Side-chain substitutions in a minibinder against bis(5'-nucleosyl)-tetraphosphatase

A loop tyrosine followed by two glycines was the landmark of this site on the target, asymmetrical bis(5'-nucleosyl)-tetraphosphatase. It offered an aromatic surface beside a stretch of accessible backbone, and a helical binder of 85 residues lay against both. All structures and outcomes described here were computed, not measured.

Target sequence: MSPRACGFIVFRRLRQQQQQRAAVEFLLLQTSYGGNHWTPPKGHVDPGENDLQTALRETHEEAGLGSEHLLLIPGFQHVMQYNVPKRNGGGVNLKTVVYLLAELKGGTEGQAVTLSHEHVAYRWCDVDEACCLAKFQEMQEALRSAHTTIVKEDEAGTLKK

Starting binder: DEFEDRYLKDFRFDWKNMSPDTYVEETFEYYYDFIQQNRKELEKSPEGQAFIDYFYKLVNMEGLPTEEEMLELVLLYIKAYKAIQ

Backbone model:
């Protein structure tokens, strides 16, 4: 079976959204290894876990954010797939990463990020900066999709006024 | 330089504290993508070509690379990265 990882695209809202569509920032973590690349929290699905359980566990382990700090945005799932090299020769494997979407409760006043040893930095980024830092095209697509979802939900809420 | 020194310090810490299997897997995934995104530029420089050749040597070997082999790969990556800036 192809390897599977899951994570949360975590966003927070800036200020009260009176006249504005939600100004939001996405959480990216910078690895201490590889190319010091930036991604949202994610990790491998453990035996017996579903995607939500994996995303919650990995977000807590890597960013110090537990289920009590996050509001799951239901209905969002972004599946990304990309080739990774097979060891011992023979080409590539297709890796699957599933991102769910969560809002940090409390906006900029919410729970502070606490990094694991595997990350050297974190950053709250608007969607353009997040895409710039996340160099993988598949990750950029996931972040754009999350941003579009947030905007659509805010527009739906505005119509209900 | 300061970037290289910090990166090498992080390598030794990560190798010791992450599973070596995990470190190798994550590093190979990133370096593979780095090569795909920068292939033409890397192939034009001796540093880039040396990195590519060694990367695939390690990817194609049986078993897990040693710490010394992964350190050599990391050093080649740094040189290749600098060469295409």
């Amino acid at each position: 079976m192809s390897p599977r990882a899951c994570g949360f695209i975590v966003f927070r809202r800036l200020r009260q959204q009176q006249q504005q569509r939600a100004a939001v920032e996405f959480l990216l973590l910078q690895t201490s290894y590889g190319g010091n690349h930036w991604t949202p929290p994610k990790g491998h699905v453990d035996p017996g876990e579903n995607d939500l359980q994996t995303a919650l566990r990995e977000t807590h382990e890597e960013a110090g954010l537990g289920s009590e700090h996050l509001l799951l945005i239901p209905g969002f799932q972004h599946v990304m797939q990309y080739n990774v090299p097979k060891r011992n020769g023979g080409g590539v494997n297709l890796k699957t990463v599933v991102y769910l979407l969560a809002e940090l409760k409390g906006g900029t006043e919410g729970q502070a990020v606490t990094l694991s040893h595997e990350h050297v930095a974190y950053r709250w980024c608007d969607v353009d900066e997040a895409c710039c830092l996340a160099k993988f095209q598949e990750m950029q697509e996931a972040l754009r999709s999350a941003h579009t979802t947030i905007v659509k939900e805010d527009e739906a809420g505005t119509l209900k006024k | 330089d300061e970037f290289e020194d910090r990166y090498l310090k992080d390598f030794r810490f990560d190798w010791k504290n992450m599973s070596p299997d995990t470190y190798v897997e994550e590093t190979f995934e990133y370096y593979y993508d780095f090569i795909q995104q920068n292939r033409k530029e890397l192939e034009k420089s001796p540093e880039g070509q040396a990195f590519i050749d060694y990367f695939y040597k390690l990817v194609n070997m049986e078993g897990l690379p040693t710490e010394e082999e992964m350190l050599e790969l990391v050093l080649l990556y740094i040189k290749a990265y600098k060469a295409i800036q």

Helix 1 of the binder met the target's S32–N36 loop and H117. Helix 2 ran from the landmark, target Y33, toward target K95 and F136, while helix 3 reached the target loop around N88. Each variant was made from the best design so far, called the template, and compared with it.

1. F13Y added a hydroxyl to a helix 1 ring that rested on target H117. The predicted consequence was preserved binding, and the template was kept. Tyrosine made the same contact, which suggested that the ring supplied the interaction and the hydroxyl added little.

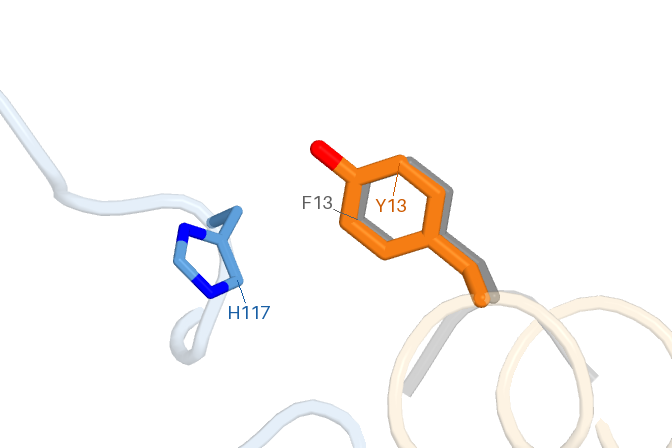
F13Y beside target H117, with the old side chain gray, the new one orange and the target blue. In every panel, a dashed line is a polar contact in that particular model; a bond that most other predictions lack is treated as absent in the text.

2. Y7V was paired with M18Y. In helix 1, Y7 had touched target G34 and N36 and hydrogen-bonded to the G34 backbone, while the binder's loop residue M18 lay against target Y33 and E118. With both in place, predicted binding was weaker than for the template. No reliable pose emerged, so either the lost ring or a crowded loop could have been responsible.

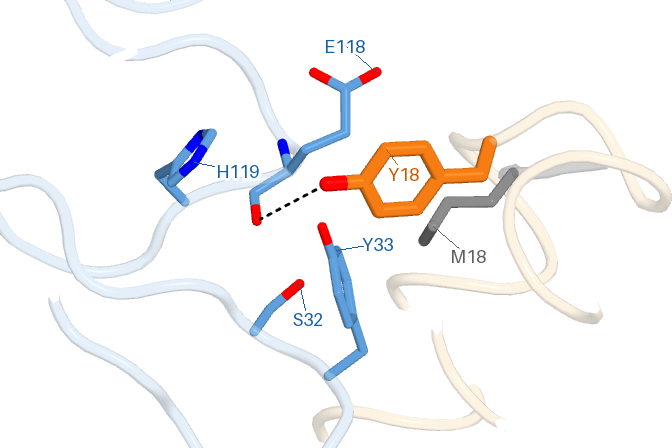
M18Y among target S32, Y33, E118 and H119.

3. D14N neutralized a helix 1 residue hydrogen-bonded to target S32, and Y32Q removed a helix 2 ring from target N83, P85 and V92. Introduced into the template, they produced no net change in computed binding and were set aside. Binder N14 kept the hydrogen bond, whereas Q32 touched only target P85. A new bond from binder E29 to target Y82 may have offset the lost packing.

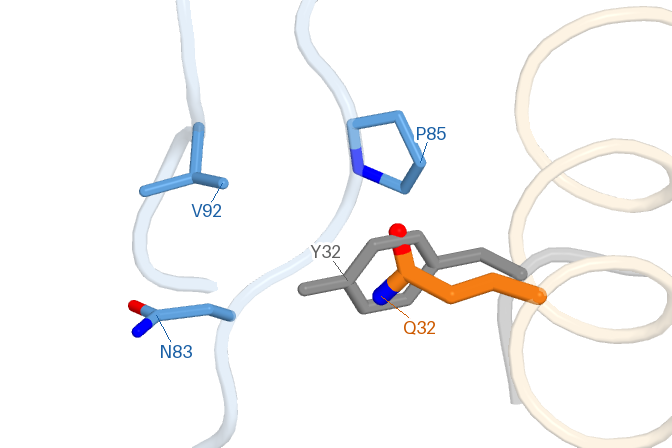
Y32Q beside target N83, P85 and V92.

4. Y7M replaced the ring on target G34 and N36, and E26F replaced a helix 2 glutamate lying against target Y33. This variant was predicted to bind far worse and could not be placed with confidence. Flexible methionine may have been a poor substitute for a flat ring, or phenylalanine too bulky beside target Y33.

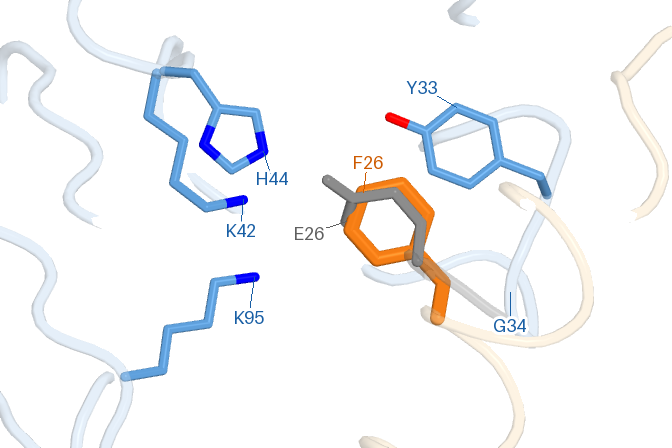
E26F near target Y33, G34, H44 and K95.

5. D10N and N17S both fell in helix 1, where D10 touched target S32 and N17 had no consistent partner. The predicted consequence was strengthened binding, and this variant became the template. Contacts at both positions were unchanged, but hydrogen bonds appeared from binder E26 to target H44 and from the binder's G63 backbone to target N88. The binder may have settled differently, although neither substitution could be credited alone.

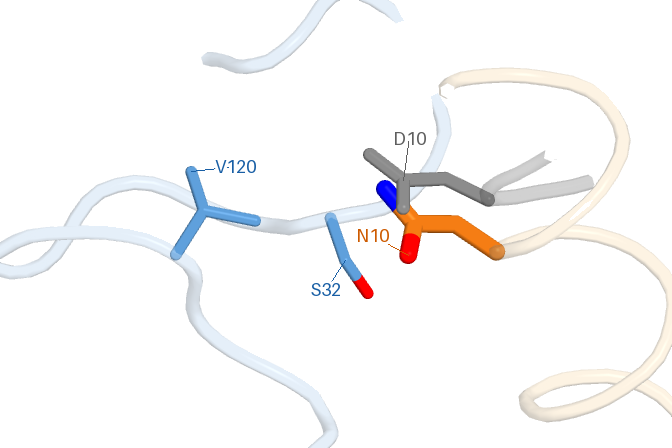
D10N beside target S32 and V120.

6. N10R lengthened the side chain on target S32, and E25F replaced a helix 2 glutamate that grazed target H44. With these in place, modelled binding was far weaker than for the template. No dependable structure was available to explain the loss, though both substitutions added bulk and altered charge where the target may not have accommodated it.

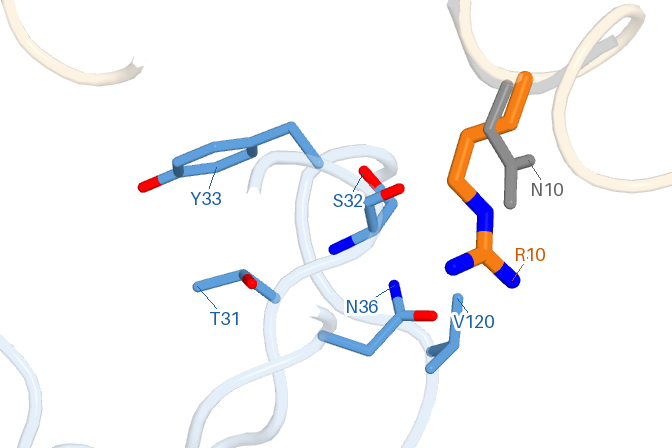
N10R laid onto the earlier design's pose, near target S32, Y33, N36 and V120.

7. S19D, in a binder loop, and T22E, in helix 2, added acids at positions without lasting target contacts. Together they produced no net change in predicted binding and were not retained. Binder D19 still had no partner, and E22 approached the like charge of target E118. Any repulsion was apparently mild, perhaps because water screened it.

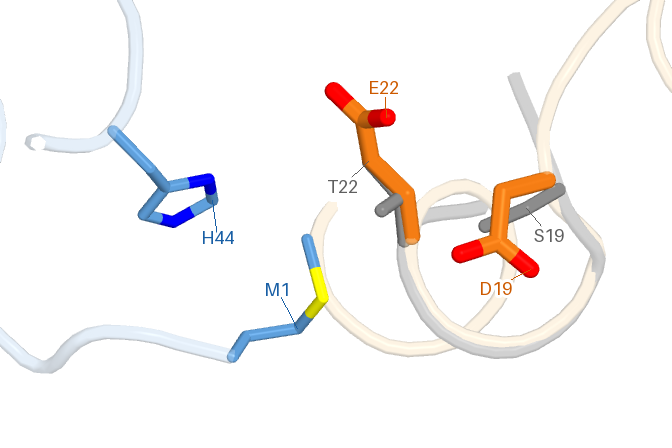
T22E and S19D with target M1 and H44.

8. D33M altered a helix 2 residue against target F136, and V59W enlarged a helix 3 residue whose backbone hydrogen-bonded to that of target N88. The variant was expected to bind far worse, and its placement was uncertain. Backbone pairing requires a close approach, which tryptophan may have obstructed, but an effect of the methionine could not be excluded.

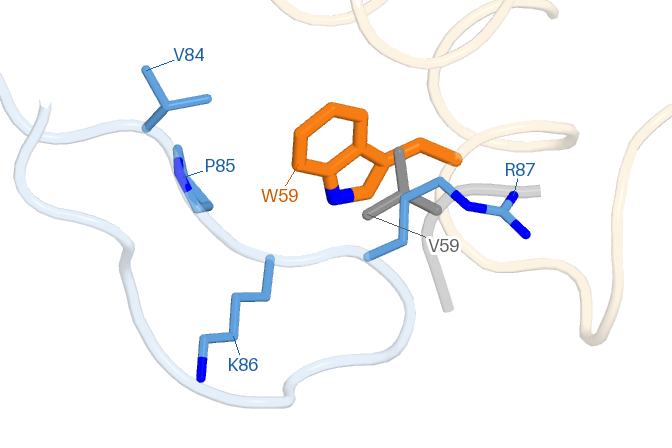
V59W beside target V84, P85, K86 and R87.

9. S17N restored asparagine at a position with no regular partner, and N60K changed a helix 3 residue resting on target G89. The computed consequence was weakened binding. Binder N17 brushed target H117, and K60 stayed on target G89, so the contacts did not explain the loss. One possibility was that lysine sat poorly near the basic target residues K86 and R87.

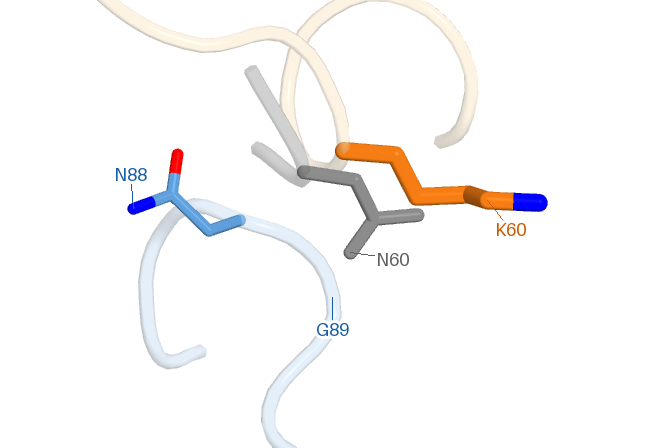
N60K beside target N88 and G89.

10. D14F replaced the aspartate bonded to target S32, and E26H replaced the glutamate that touched target Y33 and bonded to H44. With the pair in place, predicted binding was weaker than for the template. Binder F14 spread over target S32, H117 and V120, binder H26 stayed on target Y33, and binder T27 gained a bond to the target G34 backbone. These contacts apparently did not repay the added bulk or the loss of the original hydrogen bonds.

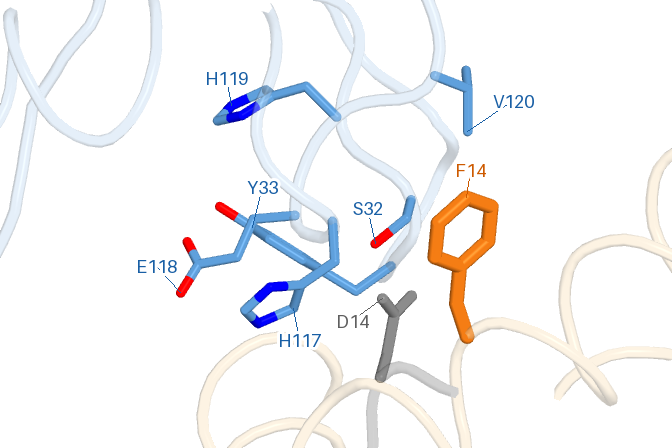
D14F among target S32, Y33, H117, E118 and V120.

11. Y7Q exchanged the ring bonded to the target G34 backbone for an amide, and D14G removed the side chain bonded to target S32. Introduced together, they left modelled binding about level, and the template stood. Binder Q7 and N10 both hydrogen-bonded to target N36, and N10 also reached target V120. Binder G14 only skimmed target S32, and binder E26 lost its bond to target H44. The substitutions could have been individually neutral or mutually offsetting.

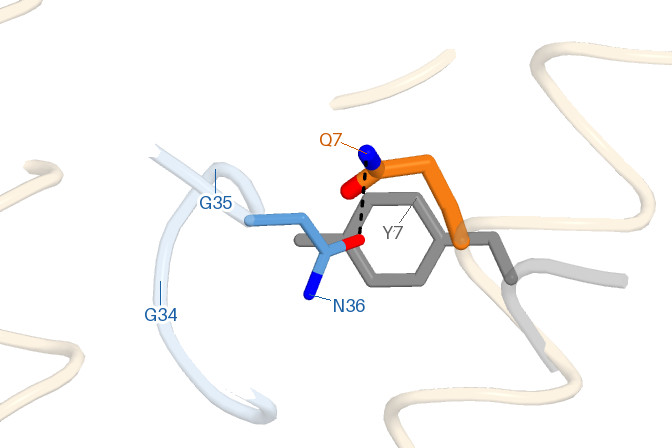
Y7Q near target G34, G35 and N36, with the old binder laid onto the new pose.

12. Y7Q alone again removed the ring from target G34. This variant was predicted to bind worse. Glutamine bonded to target N36, but binder G63 lost its bond to target N88, and Y77 in helix 4 left target G35. A polar contact was apparently no replacement for a ring lying against the glycines.

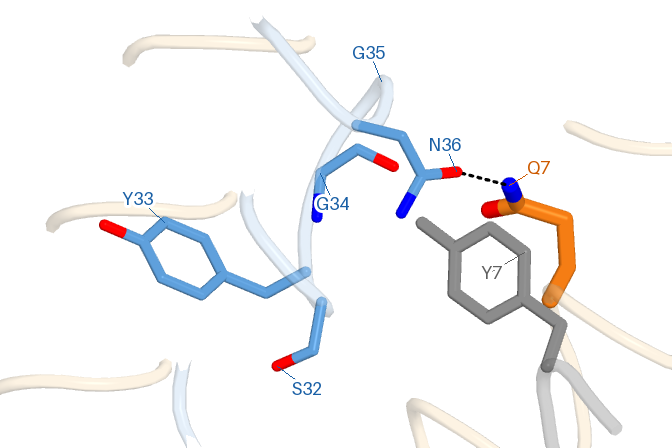
Y7Q beside the target loop from S32 to N36.

13. Y23F and V24R changed neighbors in helix 2, the first resting on target Y33 and the second just within reach of target R87. The predicted consequence was greatly weakened binding, with no trustworthy pose. Repulsion between the arginines was a plausible cause, although the loss of the tyrosine hydroxyl was not tested separately.

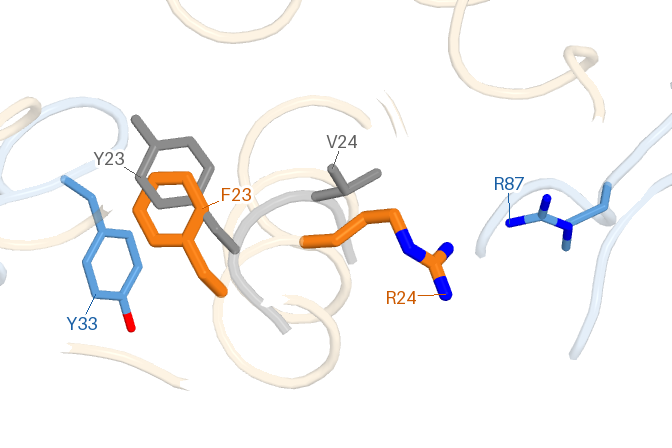
Y23F and V24R with target Y33 and R87.

14. E29W replaced a helix 2 glutamate that lay against target V84 and formed a salt bridge with target K95. With tryptophan in place, computed binding was far weaker than for the template. The complex could not be modelled reliably, but here the loss belonged to a single substitution. It probably reflected removal of the charge pair, crowding by the large indole ring, or both.

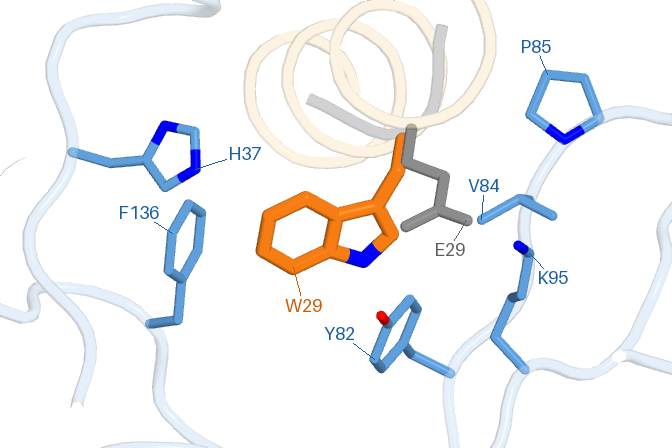
E29W among target H37, Y82, V84, K95 and F136.

15. D14G alone deleted the helix 1 side chain that hydrogen-bonded to target S32. Introduced into the template, it produced a large gain in predicted binding and was carried forward. Glycine hardly met target S32, binder N10 moved from that serine to bond with target N36, and binder Y7 gained contact with target G35. The bond from binder E26 to target H44 was lost, as was the packing of binder D33 on target F136. Although glycine usually destabilizes helices, the space it left may have let helix 1 fit the loop better. This gain would also explain why D14G had masked the cost of Y7Q.

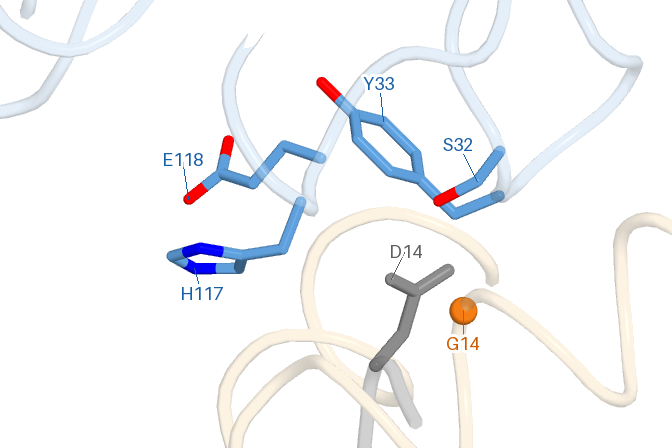
D14G near target S32, Y33, H117 and E118.

16. N60Q lengthened the helix 3 amide on target G89 by one methylene group. The variant was expected to bind about as well as the template and was not adopted. Glutamine kept the same contact, suggesting that either neutral amide suited this part of the loop.

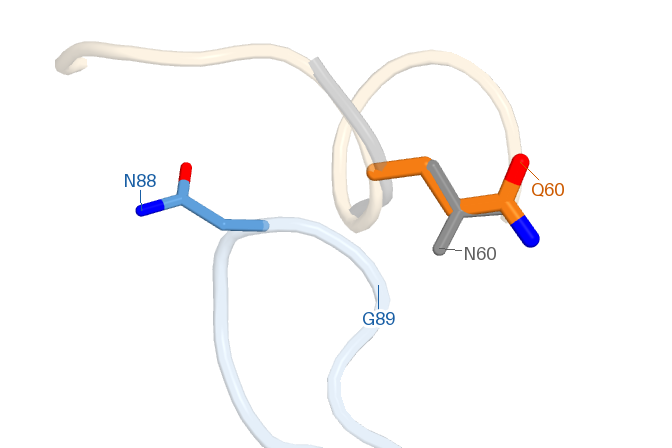
N60Q beside target N88 and G89.

17. Y7F removed the hydroxyl from a residue that lay along target G34–N36 and bonded to the G34 backbone. D33R reversed the charge of a helix 2 residue by then only grazing target F136. The predicted consequence was strengthened binding, and both entered the template. Binder F7 stayed on target G35 and N36, while binder R33 lay against target Y82 and F136 and formed a salt bridge with E138. Binder E29 gained a hydrogen bond to target Y82, and binder Y31 gained one to the target G34 backbone. Arginine's reach and charge offered a likely explanation, but neither substitution was isolated.

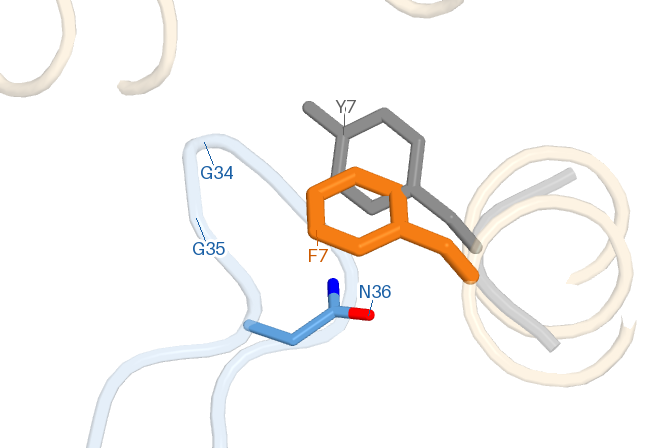
Y7F beside target G34, G35 and N36.

18. S17N alone changed a helix 1 serine that had come to rest on target H117. With asparagine in place, predicted binding was about the same as for the template, so serine stayed. The histidine contact persisted, although the binder's G63 backbone lost a bond to target R87. This tolerance pointed to N60K as the likelier liability in variant 9, though the templates differed.

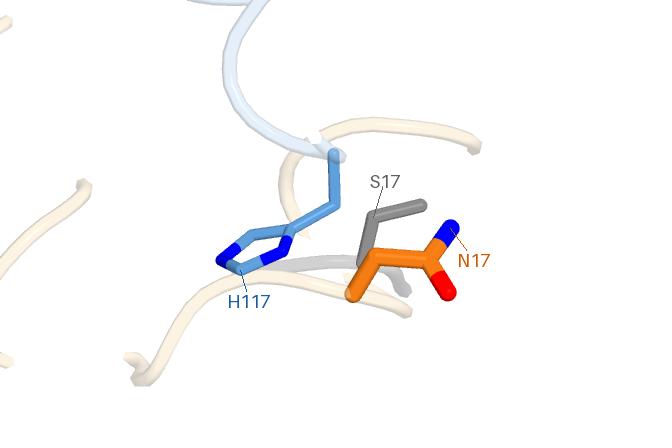
S17N beside target H117.

The best design was variant 17, which carried Y7F, D10N, D14G, N17S and D33R. It was predicted to bind far better than the starting binder, and its interface was modelled with confidence.

Final binder: DEFEDRFLKNFRFGWKSMSPDTYVEETFEYYYRFIQQNRKELEKSPEGQAFIDYFYKLVNMEGLPTEEEMLELVLLYIKAYKAIQ

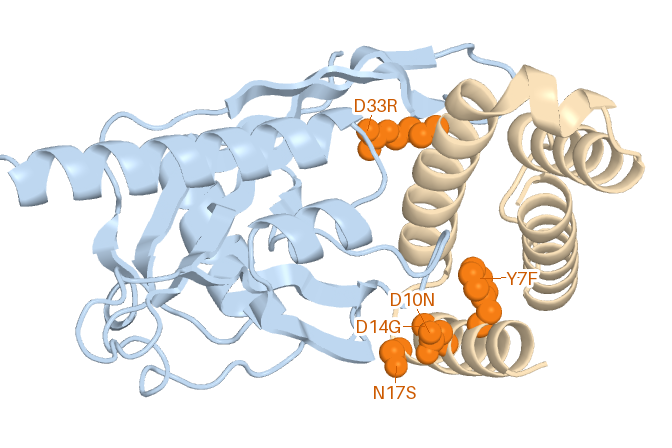
The final complex, with the target pale blue, the binder pale orange and side chains that differ from the start as orange spheres.

Along the target's S32–N36 loop, the predictions favored an aromatic ring at binder position 7, where the hydroxyl was dispensable, and glycine at 14, the only gain traced to a single substitution. In the best model, binder N10 offered a neutral amide to target N36, and binder T27 and Y31 hydrogen-bonded to the target G34 backbone. Binder M18, Y23 and E26 surrounded target Y33.

Along helix 2, the predictions favored complementary charges: glutamate at binder position 29 for target K95 and, on the evidence of a paired substitution, arginine at 33 for target E138 and the nearby aromatic rings. In helix 3, they favored keeping a compact valine at 59, with its backbone bond to target N88, and a neutral amide at 60. Binder positions 13 and 17 tolerated conservative changes.

The clearest substitutions to avoid were E29W and Y7Q, each of which lowered predicted binding alone. Paired substitutions argued less firmly against large side chains at binder positions 10, 14, 25 and 59, rings at 18 and 26, and positive charges at 24 and 60, near the target's basic loop.